# Reading side-chain changes in a minibinder for an Rrf2 regulator

Target, an Rrf2 family transcriptional regulator from Planctomycetia: MWPSLHGGLTMHISAKTEYACVAILELASRFSDNAPVRIKDIAERHGIPNRFLVQILLQLKGAGLVISIRGASGGYRLAHSPKDISLGQVMAIVDGHANEVFQNSENSTPLSSVLLATWNQMLSQQTSQLHKISIADLLERSHGQSEAMYYI

Starting minibinder, 70 residues: SGMTKAELRRRMRELRERAKRLGLEAIADQVPDPDELFDQPDIGDDDAENIMEAFALVEAEFERDIRRAQ

The binder lays its fourth helix across a site where the target's hydrophobic Ile39, Val54 and Leu58 are bordered by basic Arg38, Lys40, Arg51, Lys61 and Arg70. All structures and binding effects here are model predictions, so experiments might disagree. Each step changes the binder's parent sequence, meaning the best design so far.

## Step 1: I51Y, A54V, F62L, R64I

Should these changes be avoided? Yes, predicted binding drops. Ile51 touches the target's Val54 and Leu58, whereas Tyr51 keeps only Val54. The binder's Val54 adds contact with target Lys40, but its Glu49 loses bonds to target Arg70 and Gly71. Larger side chains may unsettle helix 4, though no single change is isolated.

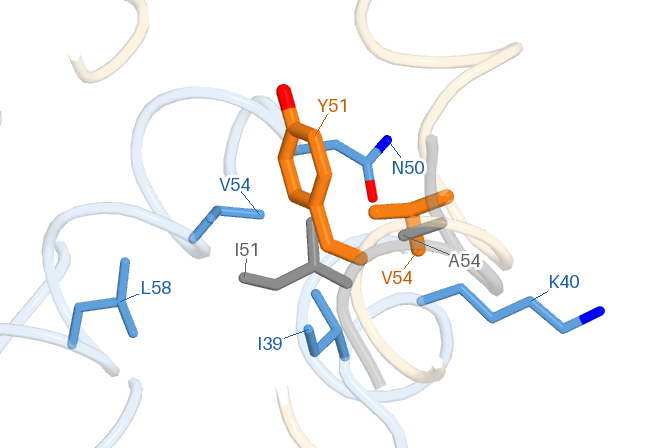
I51Y and A54V near target Ile39, Val54 and Leu58, with old side chains gray, new ones orange and target residues blue. Here and below, any dashes link polar atoms that lie close in one sampled model; only those that persist from model to model count as bonds in the text.

## Step 2: A6S, L37A, N50L, I51V

Would this variant bind better or worse than the parent sequence? Far worse, by prediction. Leu50 cannot make Asn50's hydrogen bonds to the backbone of target Ile69 and Gly75. The smaller Ala37 only grazes target Leu58, and Val51 no longer reaches target Val54. Both polar and hydrophobic losses could contribute.

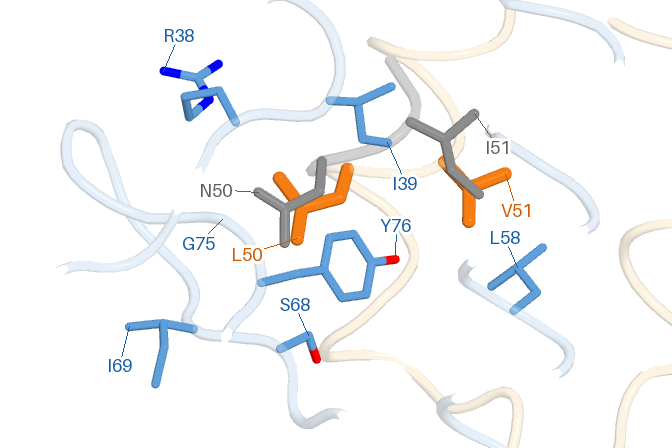
N50L and I51V near target Leu58, Ile69, Gly75 and Tyr76.

## Step 3: N50L

Will N50L alone let the binder engage more strongly? No, it is predicted to engage far less strongly. Leucine still rests against target Gly75 and Tyr76, but the backbone hydrogen bonds vanish, as does binder Asp47's bond to Tyr76. This pocket apparently needs a side chain that satisfies its polar groups, beyond simply filling it.

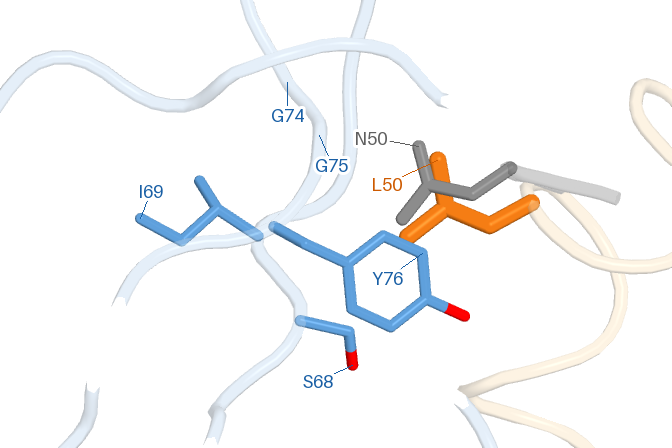
N50L beside target Ser68, Ile69, Gly75 and Tyr76.

## Step 4: A26S

How does A26S fare against the parent sequence? It fares worse in the model. Neither residue makes lasting target contact from this helix 2 position, though binder Gln30 loses touch with target Phe52. Serine favors helices less than alanine does, so the effect may be indirect.

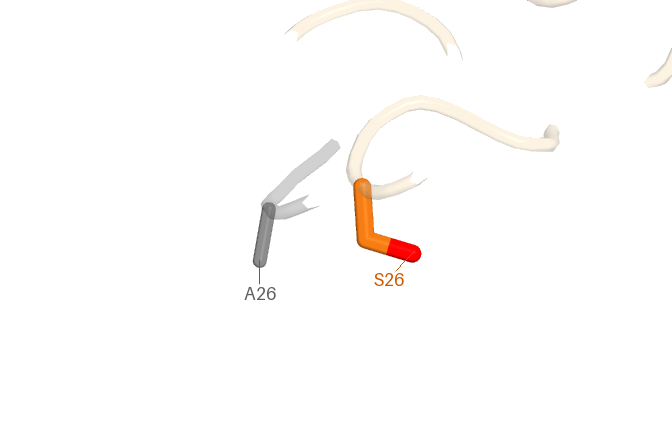
A26S, with no target residue close enough to draw.

## Step 5: I43T, N50V, E53T, E61Q

Should this set be avoided? Yes, predicted binding falls sharply, and no reliable bound arrangement emerges. The set removes Asn50's hydrogen-bonding amide, shrinks Ile43 beside target Leu58, and neutralizes Glu53 and Glu61, which pair with target Arg38 and Arg51. Any of these could matter.

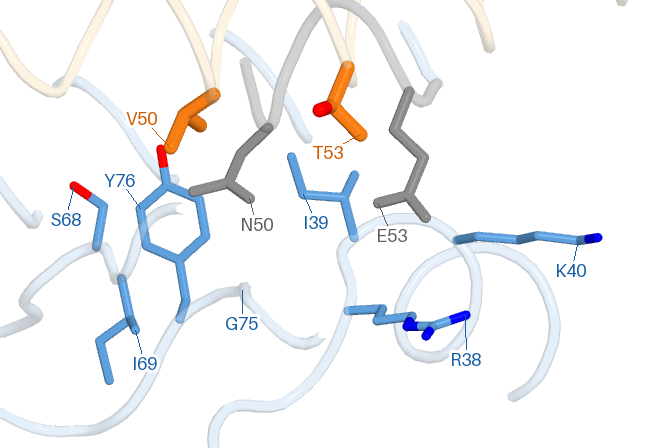
N50V and E53T near target Arg38, Ile69 and Gly75.

## Step 6: A28V

Would A28V bind better or worse? The prediction is far worse. Neither side chain holds a target contact, and the loss of binder Gln30's contact with target Phe52 hardly explains so large a drop. Branched valine may fit poorly in helix 2.

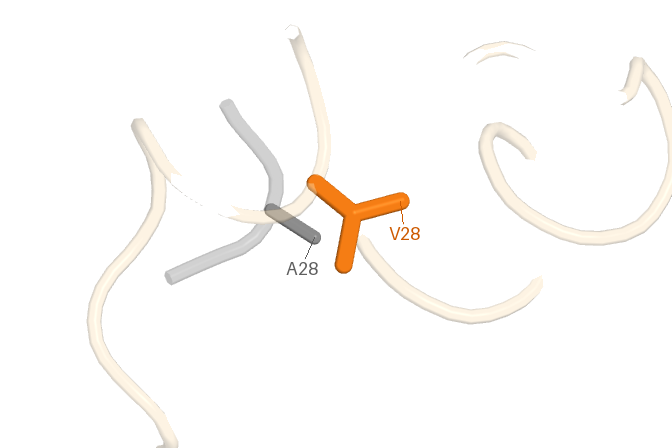
A28V, with no target residue within drawing range.

## Step 7: D45E, E53Y, A54E

Will these changes strengthen engagement? No, modelled binding is much weaker, and the binder's placement becomes uncertain. Tyr53 gives up the charge that pairs with target Arg38, while Glu54 puts a charge where alanine meets hydrophobic target Ile39. Both are plausible causes; the original Asp45 only brushes target Arg70.

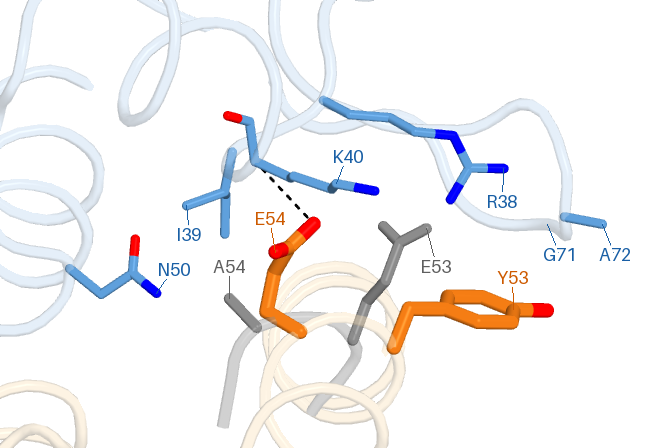
E53Y and A54E near target Arg38, Ile39 and Lys40.

## Step 8: D47E, N50S, I51V, A54L

How does this variant compare? It is predicted to fare far worse, with no dependable docking position. In the parent sequence, Asp47 bonds to target Lys61, Ser68 and Tyr76, next to Asn50's pocket. Glutamate may overshoot and serine fall short, although the hydrophobic changes at 51 and 54 could also contribute.

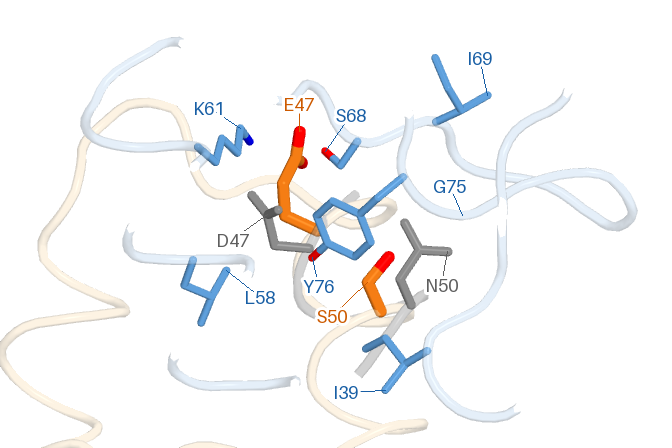
N50S and D47E near target Lys61, Ser68 and Tyr76, with the variant laid onto the earlier design's pose.

## Step 9: Q30E, P41F, E53D

Should these changes be avoided? No, they boost predicted binding. Pro41, in a loop, has no lasting target contact, but Phe41 lies against target Leu58 and Gln59. Asp53 keeps the salt bridge to target Arg38 and adds Lys40, while Glu30 loses Gln30's hydrogen bond to target Arg51. Extra hydrophobic cover and charge pairing may both help. All three changes enter the parent sequence.

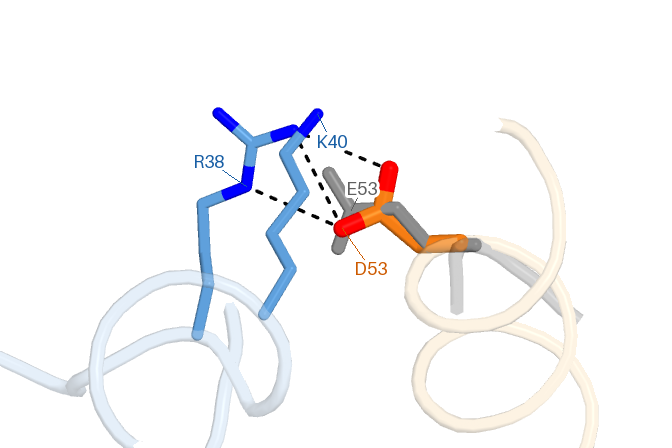
E53D beside target Arg38 and Lys40.

## Step 10: V58L

Would V58L bind better or worse? Better, the model predicts, and it is carried forward. Val58 now only skims target Asn50, and Leu58 makes no persistent contact. The backbone of binder Ala54 gains a hydrogen bond to target Asn50, while binder Asp53 releases target Lys40. These shifts leave the gain unexplained; leucine's stronger helix preference is one possibility.

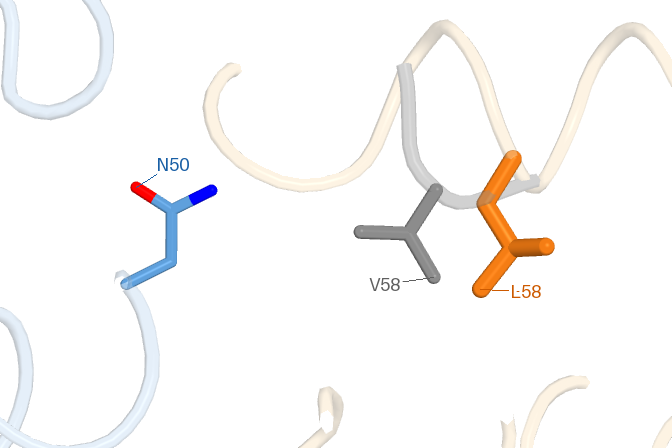
V58L near target Asn50.

## Step 11: A6S, Q40E, F41L, N50L

Will this combination engage the target more strongly? No, computed binding is far weaker. Leu41 keeps contact with target Leu58 and Gln59, though not Gln55. Leu50 forfeits hydrogen bonds to target Ser68, Ile69 and Gly75, making it the likeliest cause given step 3.

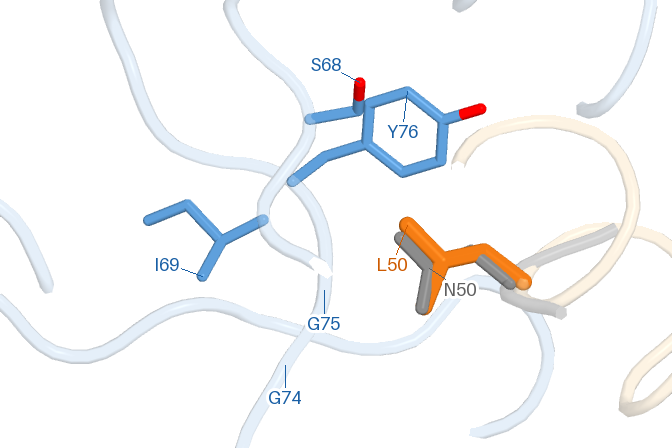
N50L among target Ser68, Ile69, Gly75 and Tyr76.

## Step 12: R68A

How does R68A fare? About equally, by prediction. Near the end of helix 4, neither arginine nor alanine engages the target, and other contacts hold. The parent sequence keeps Arg68.

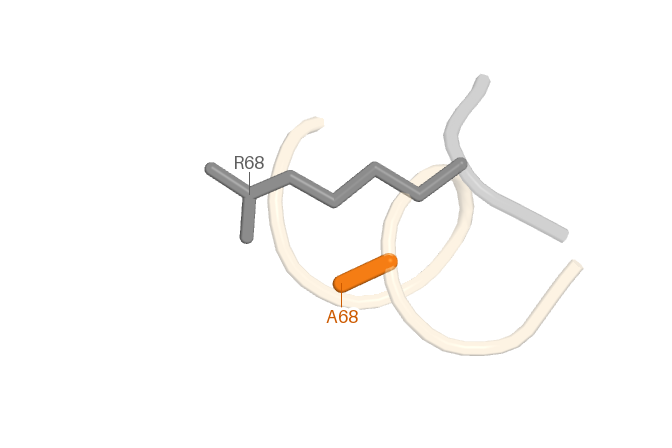
R68A, with the old binder laid onto the new pose and no target residue near enough to draw.

## Step 13: L8R, E30Q, F41V, D53E

Should this set be avoided? Yes, predicted binding drops steeply, leaving no trustworthy model of the complex. Gln30 removes a charge that now pairs with target Arg51, and Val41 offers less surface to target Leu58. Glu53 restores the starting residue. Arg8 might disturb the binder's fold from helix 1, but the causes cannot be separated.

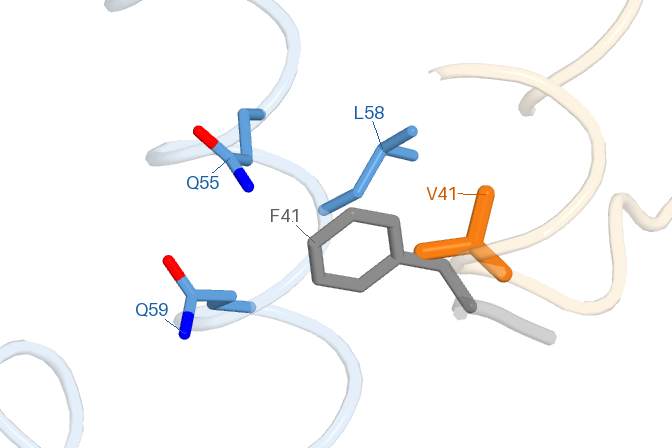
F41V near target Gln55, Leu58 and Gln59.

## Step 14: K20R, F41Y, G44S

Would this variant bind better or worse? Neither; predicted binding is about the same. Tyr41 covers target Leu58 and Gln59 much as phenylalanine does, suggesting that either ring suits this patch. Ser44, like glycine, just brushes target Lys61, and Arg20 stays out of contact. The parent sequence is unchanged.

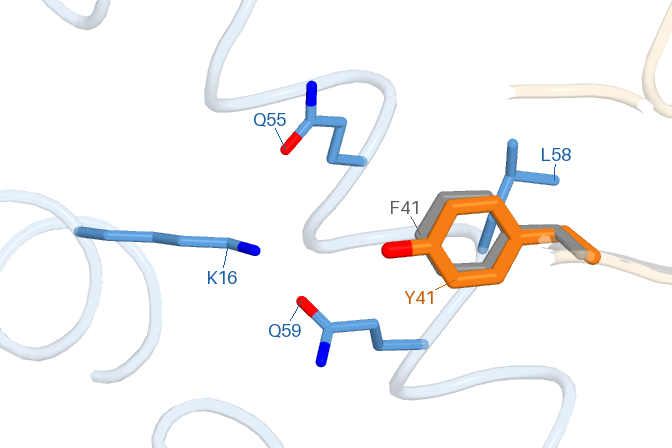
F41Y near target Gln55, Leu58 and Gln59.

## Step 15: L24Y, G44T, F55Q, L57H

Will these changes let the binder engage more strongly? Yes, according to the model. Leu57 has no stable contact by this point, whereas His57 lies against target Lys40 and hydrogen-bonds to target Glu44. Gln55 gives up Phe55's contacts with target Asn50 and Val54, while binder Glu30 gains hydrogen bonds to that asparagine. Tyr24 and Thr44 make little or no contact. The new polar bonds may outweigh the lost packing, and all four changes are kept.

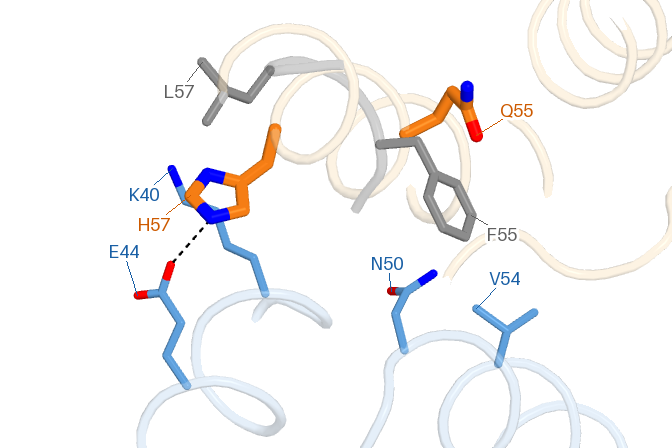
L57H and F55Q near target Lys40, Glu44, Asn50 and Val54.

## Step 16: E30D

How does E30D compare with the parent sequence? Its predicted binding is about equal. Asp30 keeps the contacts with target Pro49 and Asn50 and adds a salt bridge to target Arg51, but binder Asp29 loses its backbone hydrogen bond to that arginine. Gain and loss may cancel, and Glu30 stays.

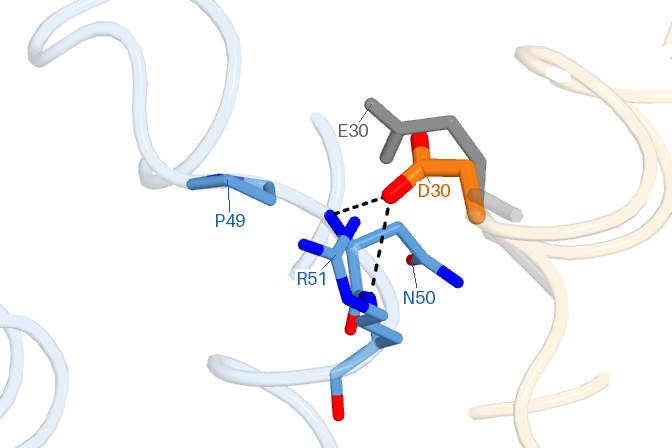
E30D beside target Pro49, Asn50 and Arg51.

## The resulting design

The best design combines steps 9, 10 and 15. It is predicted to bind far better than the start, with a confidently modelled interface.

Final sequence: SGMTKAELRRRMRELRERAKRLGYEAIADEVPDPDELFDQFDITDDDAENIMDAQAHLEAEFERDIRRAQ

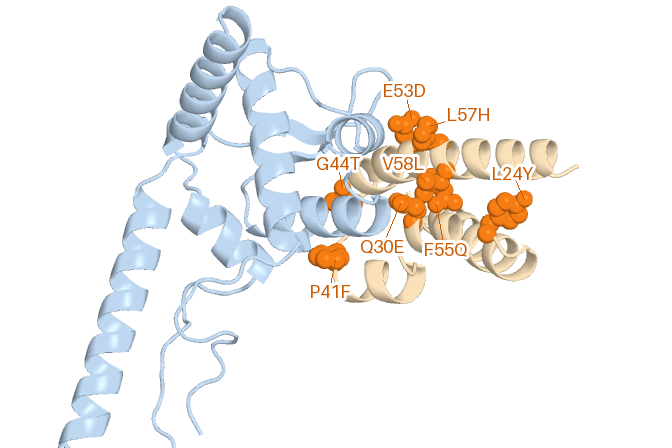
The final complex, with the target pale blue, the binder pale orange and side chains that differ from the start as orange spheres.

## What this target wants

The predictions most clearly favor keeping binder Asn50, whose amide bonds to target Ser68 and the backbone of Ile69 and Gly75. Every variant replacing it fares far worse. Around it, the favored design has acidic residues facing the target's basic rim: Asp46 at Arg70, Asp47 at Lys61 and Asp53 at Arg38.

Binder Leu37, Ile43 and Ile51 cover the target's Val54–Leu58 patch, extended by an aromatic ring at 41, while small Ala54 meets target Ile39. The models also favor binder Leu58, an acidic residue at 30 near target Asn50 and Arg51, and His57 reaching target Glu44. Of these, only Leu58 shows a gain on its own.

The predictions argue against serine at 26 and valine at 28, although neither touches the target. More tentatively, since these changes come only in groups, they discourage enlarging Ala54, resizing Ile51 or removing the charge at 53.